Researcher: The target is a DUF306 domain-containing protein from Hydrogenophaga, possibly just one domain of it: MPLRTTRFFSIATLAIAGTLGACAASAPSPEPEPLWGSEWRLQSIAGQAALPQPAATLVFPQPGQVVGHGSCNRFSGAVEVEKDRLKFGPLMSTKMACPGGASEQESRYLGALQNAQRYEVQGDTLLIHAQGLDQPLRLVRTAPRK

The starting design is a 74-residue minibinder: SFEELAEFLVEFIEDLLEQVKEGKLSKRDALEHVAEMKDNLRDMAENQGFFDNEAIFRHFMGMLDDARDKIRAQ

The two are predicted to dock like this:
């Protein structure tokens, strides 16, 4: 009639340990803050400071969508985000010609976005790593649009 | 929601029509921009899975067809 109390402790302990091991092994990658609903202003492209105005921007209004301003033209497109990976589809833009450095910066900015591969969020800073650039795009968070 | 894309397309179309009216852009170049935009929307539909249904995609294509007709009429 006496049940071995050691059976309950040993099995329960092993089951808990096995559960912890399985959870640890299957733990998801750290979920970065979602980009959806966020708004950013371009600070630099590969270490070169962006024009202070017109400001170039990057806005993620909803899952799968990106819009913004390239300092000259407004742009829009599709975007895929998976963990830390970032891939833009074709970026469609309005077709104005702008004087000074605005059109040149827009071309560099949109071109870099088209080659984007990964991103990082560090507080109020967004880094976008693009193929062919030895330094990322750097953007600063702005207030969400209302 | 596709409100942001709709707003972008309205601005794209209005900018083209204004530039043609002001002589800053030829009709031929404006029509080429419209055709390119239609190709971009097709790529988004076919290769990016962007649109929830065909009716939304066709609505945006219809906006661009109307813009093309307006440019031709100038």

Where do they meet?

Modeller: Binder helices 1 and 2 lie across the target's strand residues Arg74 to Ala78 and its loop residues Pro90 to Lys95, with several hydrophobic side chains gathered around target Met92. All structures and binding effects here are computed, not measured.

Researcher: What does the mutation Q48F, in helix 2, do?

Modeller: Predicted affinity increases greatly. Glutamine rests on target Ala78 alone, whereas phenylalanine also reaches target Glu80, Phe88 and Gly89. Binder Asn40 and Met44 gain packing too. The ring probably buries surface that glutamine leaves exposed. This candidate becomes the parent, on which further mutations are made.

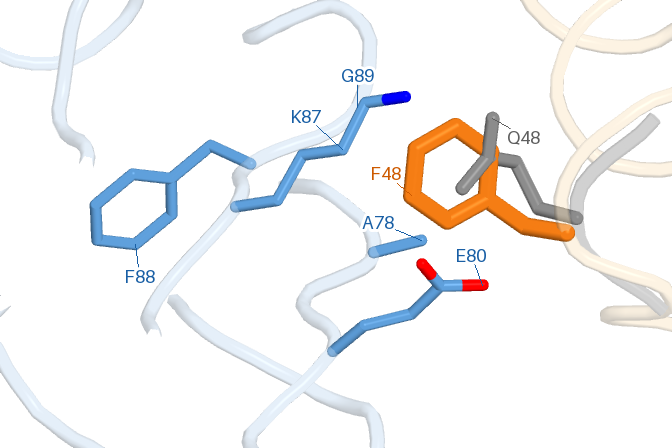
Q48F, with the old side chain gray, the new one orange, and target Ala78, Glu80, Lys87, Phe88 and Gly89 blue. Throughout, dashed lines are the polar contacts of just the one model drawn; some don't hold up in repeat predictions, and the text doesn't count them.

Researcher: And L41E, in the same helix?

Modeller: The modelled interface deteriorates. Leucine sits against target Met92, which glutamate only grazes. A charge likely suits that nonpolar neighbour poorly.

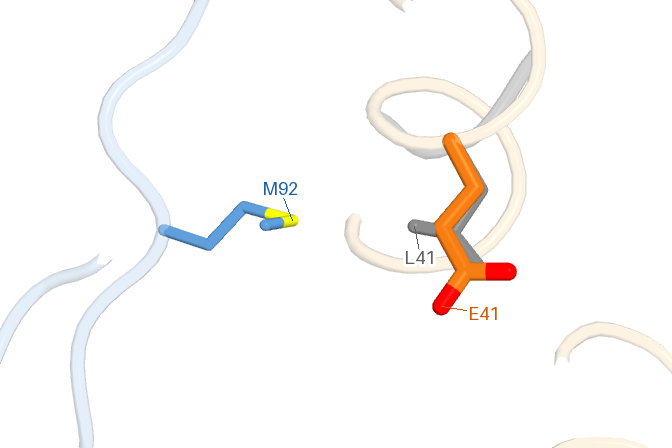
L41E beside target Met92.

Researcher: How about M37Y, one turn earlier?

Modeller: Predicted affinity is higher. Tyrosine keeps methionine's contact with target Met92, adds target Ser93 and hydrogen-bonds to its backbone. That seems to outweigh losing the salt bridge from binder Glu36 to target Lys95. The parent now carries Q48F and M37Y.

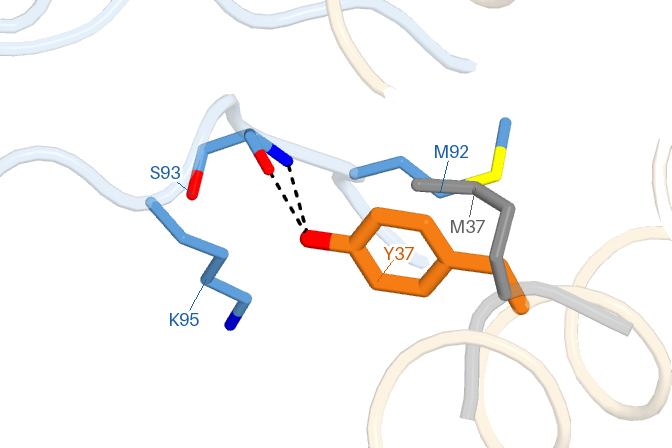
M37Y with target Met92, Ser93 and Lys95.

Researcher: What happens with L16K, in helix 1?

Modeller: Predicted affinity decreases sharply. Leucine only brushes target Lys95, yet with lysine the binder cannot be placed reliably. Charge repulsion or disturbed packing between the binder's helices might be responsible.

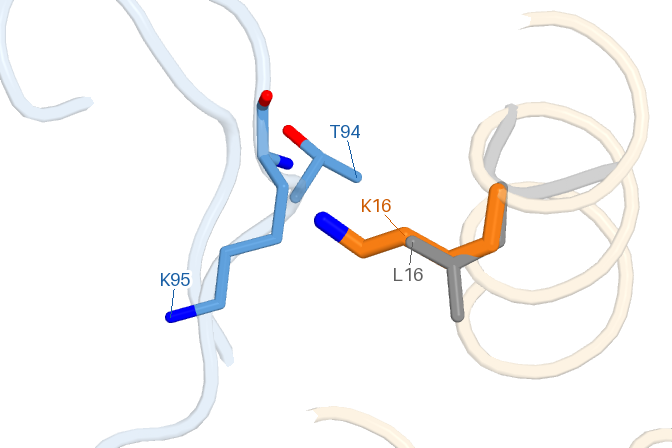
L16K laid onto the parent's pose, near target Thr94 and Lys95.

Researcher: And L5I, F8L and E11I together, all in helix 1?

Modeller: Predicted affinity is lower. Position 5 stays marginal. Leu8 keeps target Arg74 and Ser76 but loses phenylalanine's reach to target Phe75, Met92 and Ser93. Ile11 cannot form glutamate's salt bridge with target Arg74, and binder Tyr37 lets go of target Ser93. Reduced packing is a plausible cause, though no mutation is isolated.

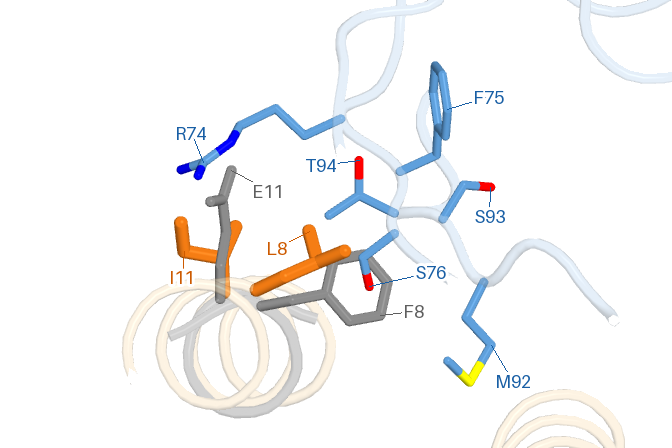
F8L and E11I with target Arg74 to Ser76 and Met92 to Thr94.

Researcher: What about H33Q, in helix 2?

Modeller: The modelled interface deteriorates severely. Histidine lies against target Lys95, while the glutamine candidate has no dependable binding pose. A flat ring may be needed against the lysine's hydrocarbon stem.

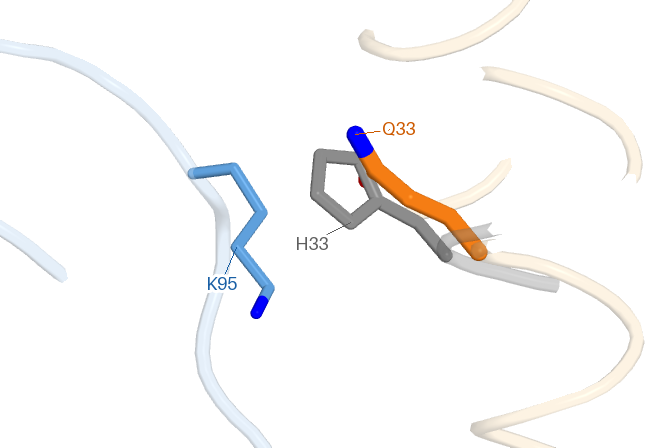
H33Q beside target Lys95.

Researcher: How does F48E, in that helix, fare?

Modeller: Predicted affinity is far lower. The parent's ring covers target Ala78, Glu80 and Lys87 to Gly89; with glutamate, the docking is uncertain. It probably sacrifices that coverage while bringing a like charge near target Glu80.

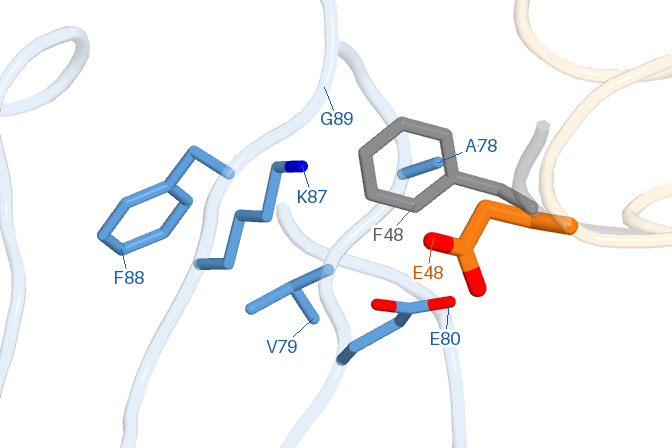
F48E laid onto the parent's pose, with target Ala78 to Glu80 and Lys87 to Gly89.

Researcher: And L16F, in helix 1?

Modeller: There is a large decrease in predicted affinity. Phenylalanine touches target Lys95 more fully than leucine, but binder Gln19 loses its hydrogen bond to that residue's backbone, and binder Tyr37 its packing against target Ser93. The ring may crowd its neighbours.

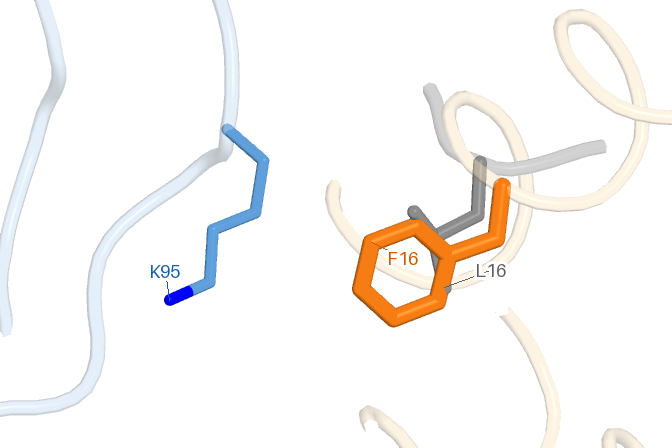
L16F beside target Lys95.

Researcher: What of S1P at the amino terminus, with E4N and D15N in helix 1?

Modeller: The modelled interface deteriorates greatly. Pro1 keeps serine's backbone hydrogen bond to target Gln65 but not to target Gln62. Position 4 remains peripheral, and Asn15 gains a hydrogen bond to the backbone of target Thr94. These mixed changes hardly explain so large a loss.

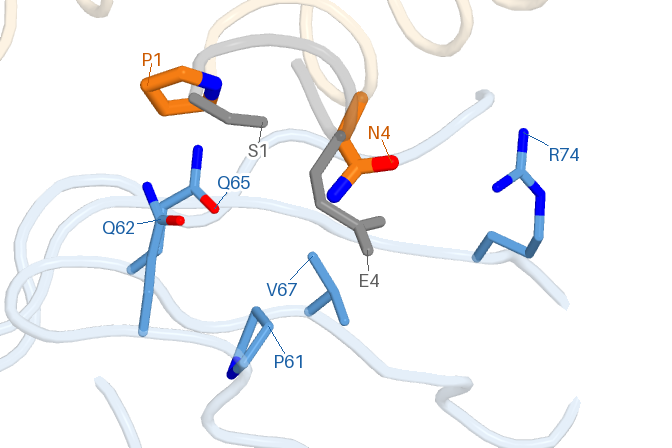
S1P and E4N near target Pro61, Gln62 and Gln65.

Researcher: And E4T and D15W in helix 1, with M44W in helix 2?

Modeller: Predicted affinity decreases. Two marginal positions gain packing, Thr4 with target Val67 and Trp15 with target Lys95 and Met96. Trp44 keeps methionine's contacts, adding target Ser76 and a hydrogen bond to target Pro90's backbone. However, binder Gln19 loses its hydrogen bond. The combined bulk may displace useful contacts.

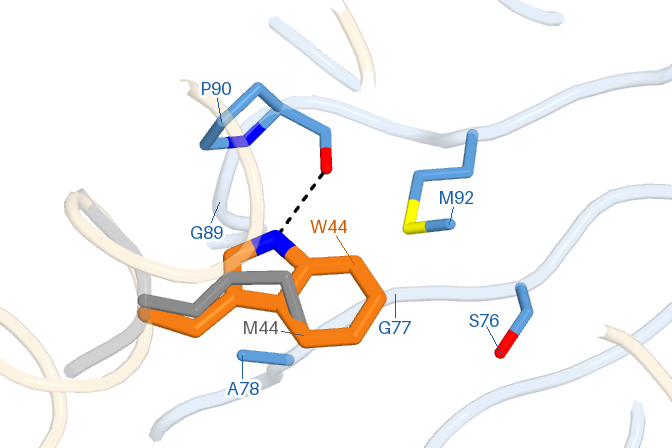
M44W with target Ser76 to Ala78, Pro90 and Met92.

Researcher: What does Q19H, in helix 1, do?

Modeller: Predicted affinity is much lower, and no trustworthy pose emerges. Glutamine hydrogen-bonds to the backbone of target Lys95, and histidine perhaps cannot match its reach and geometry.

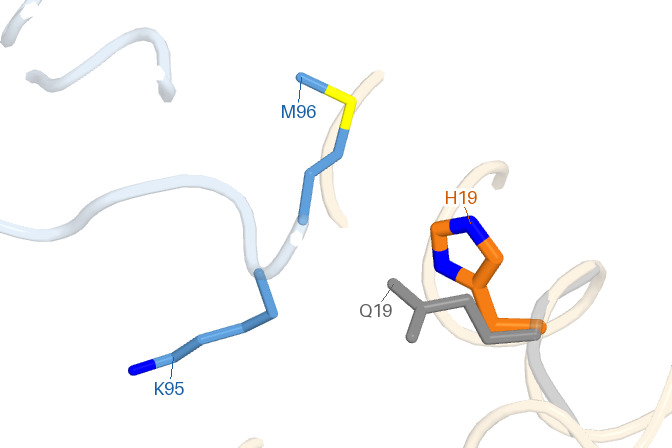
Q19H laid onto the parent's pose, near target Lys95 and Met96.

Researcher: And F50D, in the loop after helix 2?

Modeller: The modelled interface deteriorates badly. Phenylalanine rests on target Gln65 and Ala78, whereas aspartate merely skims target Pro63 and Gly64. Binder Phe12 and Tyr37 also lose contacts, suggesting that this ring helps seat the whole binder.

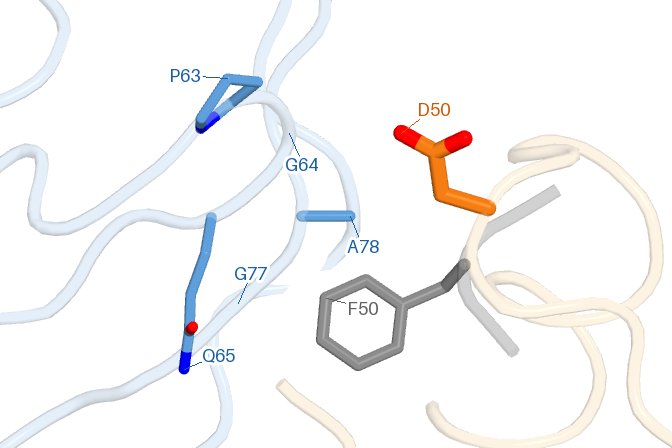
F50D with target Pro63 to Gln65, Gly77 and Ala78.

Researcher: How about D15S, in helix 1?

Modeller: Predicted affinity decreases steeply. Aspartate only grazes target Thr94 to Met96. Serine hydrogen-bonds to target Thr94's backbone, but binder Glu11 and Tyr37 lose some packing. Aspartate's charge may matter near target Lys95, even without a salt bridge.

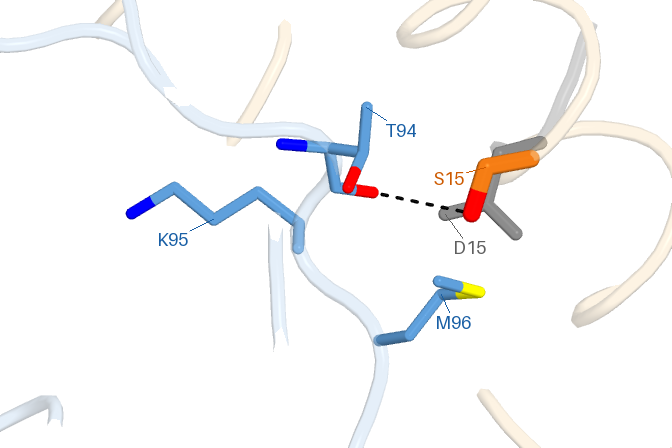
D15S with target Thr94, Lys95 and Met96.

Researcher: And H33W, in helix 2?

Modeller: Predicted affinity is essentially unchanged, so the parent keeps histidine. Both rings lie against target Lys95, supporting the idea that a flat face matters here.

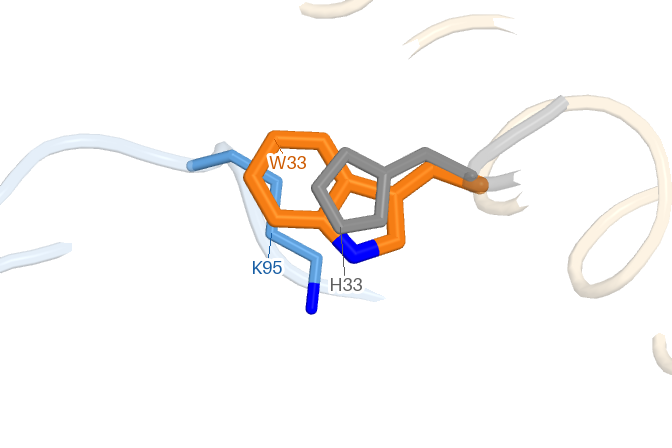
H33W beside target Lys95.

Researcher: What about E4P in helix 1, with N40P and D43E in helix 2?

Modeller: The modelled interface improves. Pro4 settles against target Pro61, which glutamate only brushes in the parent. Pro40 retains target Pro90 and Met92, and Glu43 retains target Pro90. Binder Glu36 regains its salt bridge, while binder Glu11 and Met44 shed some packing. Nonpolar proline rings may suit these surfaces, but no single mutation can be credited. All three pass into the parent.

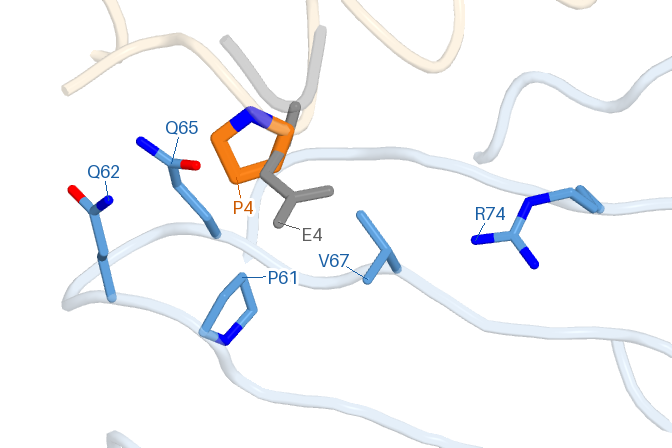
E4P near target Pro61, Gln65 and Val67.

Researcher: And F8W, E36Y and F50Y, spanning both helices and the following loop?

Modeller: Predicted affinity is far lower. Trp8 trades target Arg74 for Thr94 and hydrogen-bonds to target Met92's backbone. Tyr36 forfeits the salt bridge with target Lys95, which also loses binder Leu16 and Gln19. Tyr50 keeps phenylalanine's contacts. The looser hold on that lysine may explain the result, whichever mutation causes it.

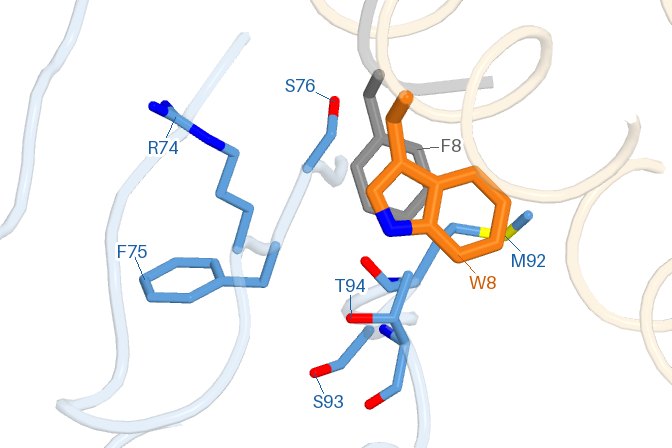
F8W with target Arg74 to Ser76 and Met92 to Thr94.

Researcher: How does F48W, in helix 2, fare?

Modeller: Predicted affinity holds about level, and phenylalanine stays. Tryptophan adds target Val79 and Pro90 to the existing contacts, but the smaller ring apparently covers enough.

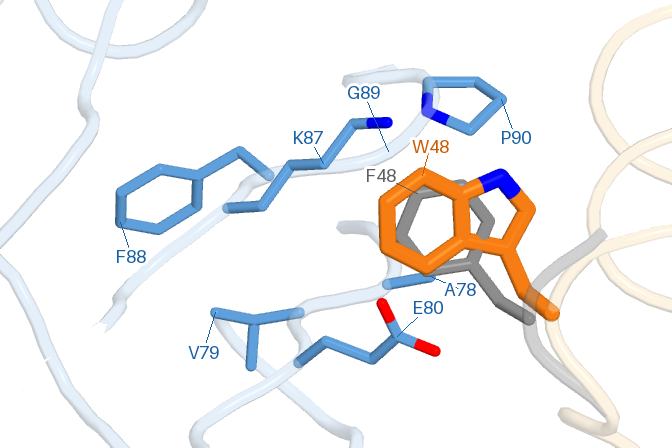
F48W with target Ala78 to Glu80 and Lys87 to Pro90.

Researcher: And E11H, in helix 1?

Modeller: The modelled interface is about as good as before, and the parent stands. Histidine keeps the packing against target Arg74 without glutamate's salt bridge, so that charge pair seems dispensable.

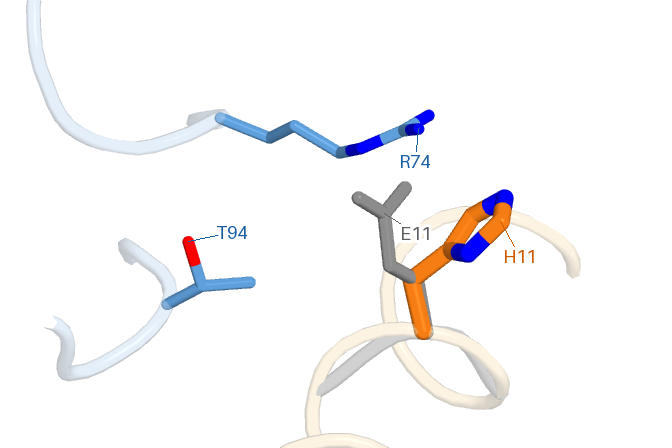
E11H with target Arg74 and Thr94.

Researcher: What of L5W and L16Y in helix 1, with E36D in helix 2?

Modeller: Predicted affinity decreases greatly. In the parent, Leu5 skims target Ser76 and Met92, while Leu16 and Glu36 engage target Lys95. This candidate has no reliable pose to compare. Crowding at position 16 would echo L16F, but any of the three could contribute.

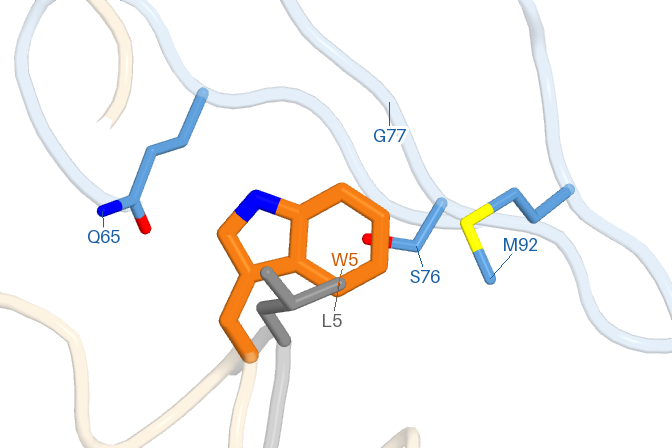
L5W near target Gln65, Ser76, Gly77 and Met92.

Researcher: Which design comes out best overall?

Modeller: The one carrying E4P, M37Y, N40P, D43E and Q48F. Its interface is confidently modelled, and its predicted affinity is far higher than the starting design's. Its sequence is: SFEPLAEFLVEFIEDLLEQVKEGKLSKRDALEHVAEYKDPLREMAENFGFFDNEAIFRHFMGMLDDARDKIRAQ

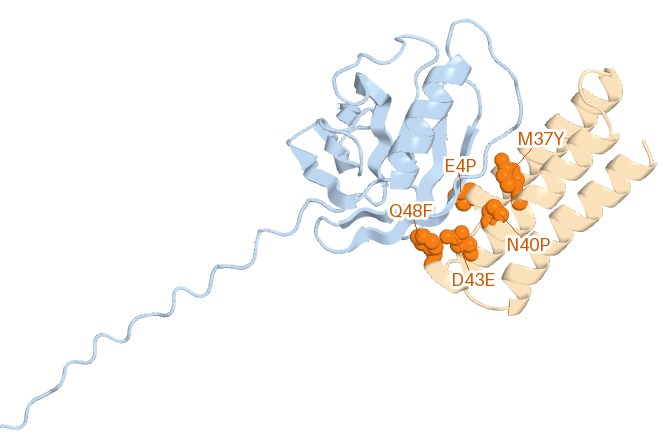
The final complex, with the target pale blue, the binder pale orange and side chains that differ from the start as orange spheres.

Researcher: So what does this target want from a binder?

Modeller: The predictions favor aromatic rings at binder positions 48 and 50, around target Ala78. Near target Met92, they favor leucine at binder position 41 and a tyrosine at 37 that reaches the target backbone. Binder Phe8 and Met44 also pack there, though neither is varied alone, and binder Pro4, Pro40 and Glu43 are supported only as a set.

Around target Lys95, the preferred binder residues are Asp15, Leu16, Gln19 and histidine or tryptophan at 33. The predictions argue against acids at binder positions 41, 48 and 50, and against lysine or a bulky ring at 16. An added contact is no guarantee of higher predicted affinity, especially when existing hydrogen bonds to the target backbone are lost.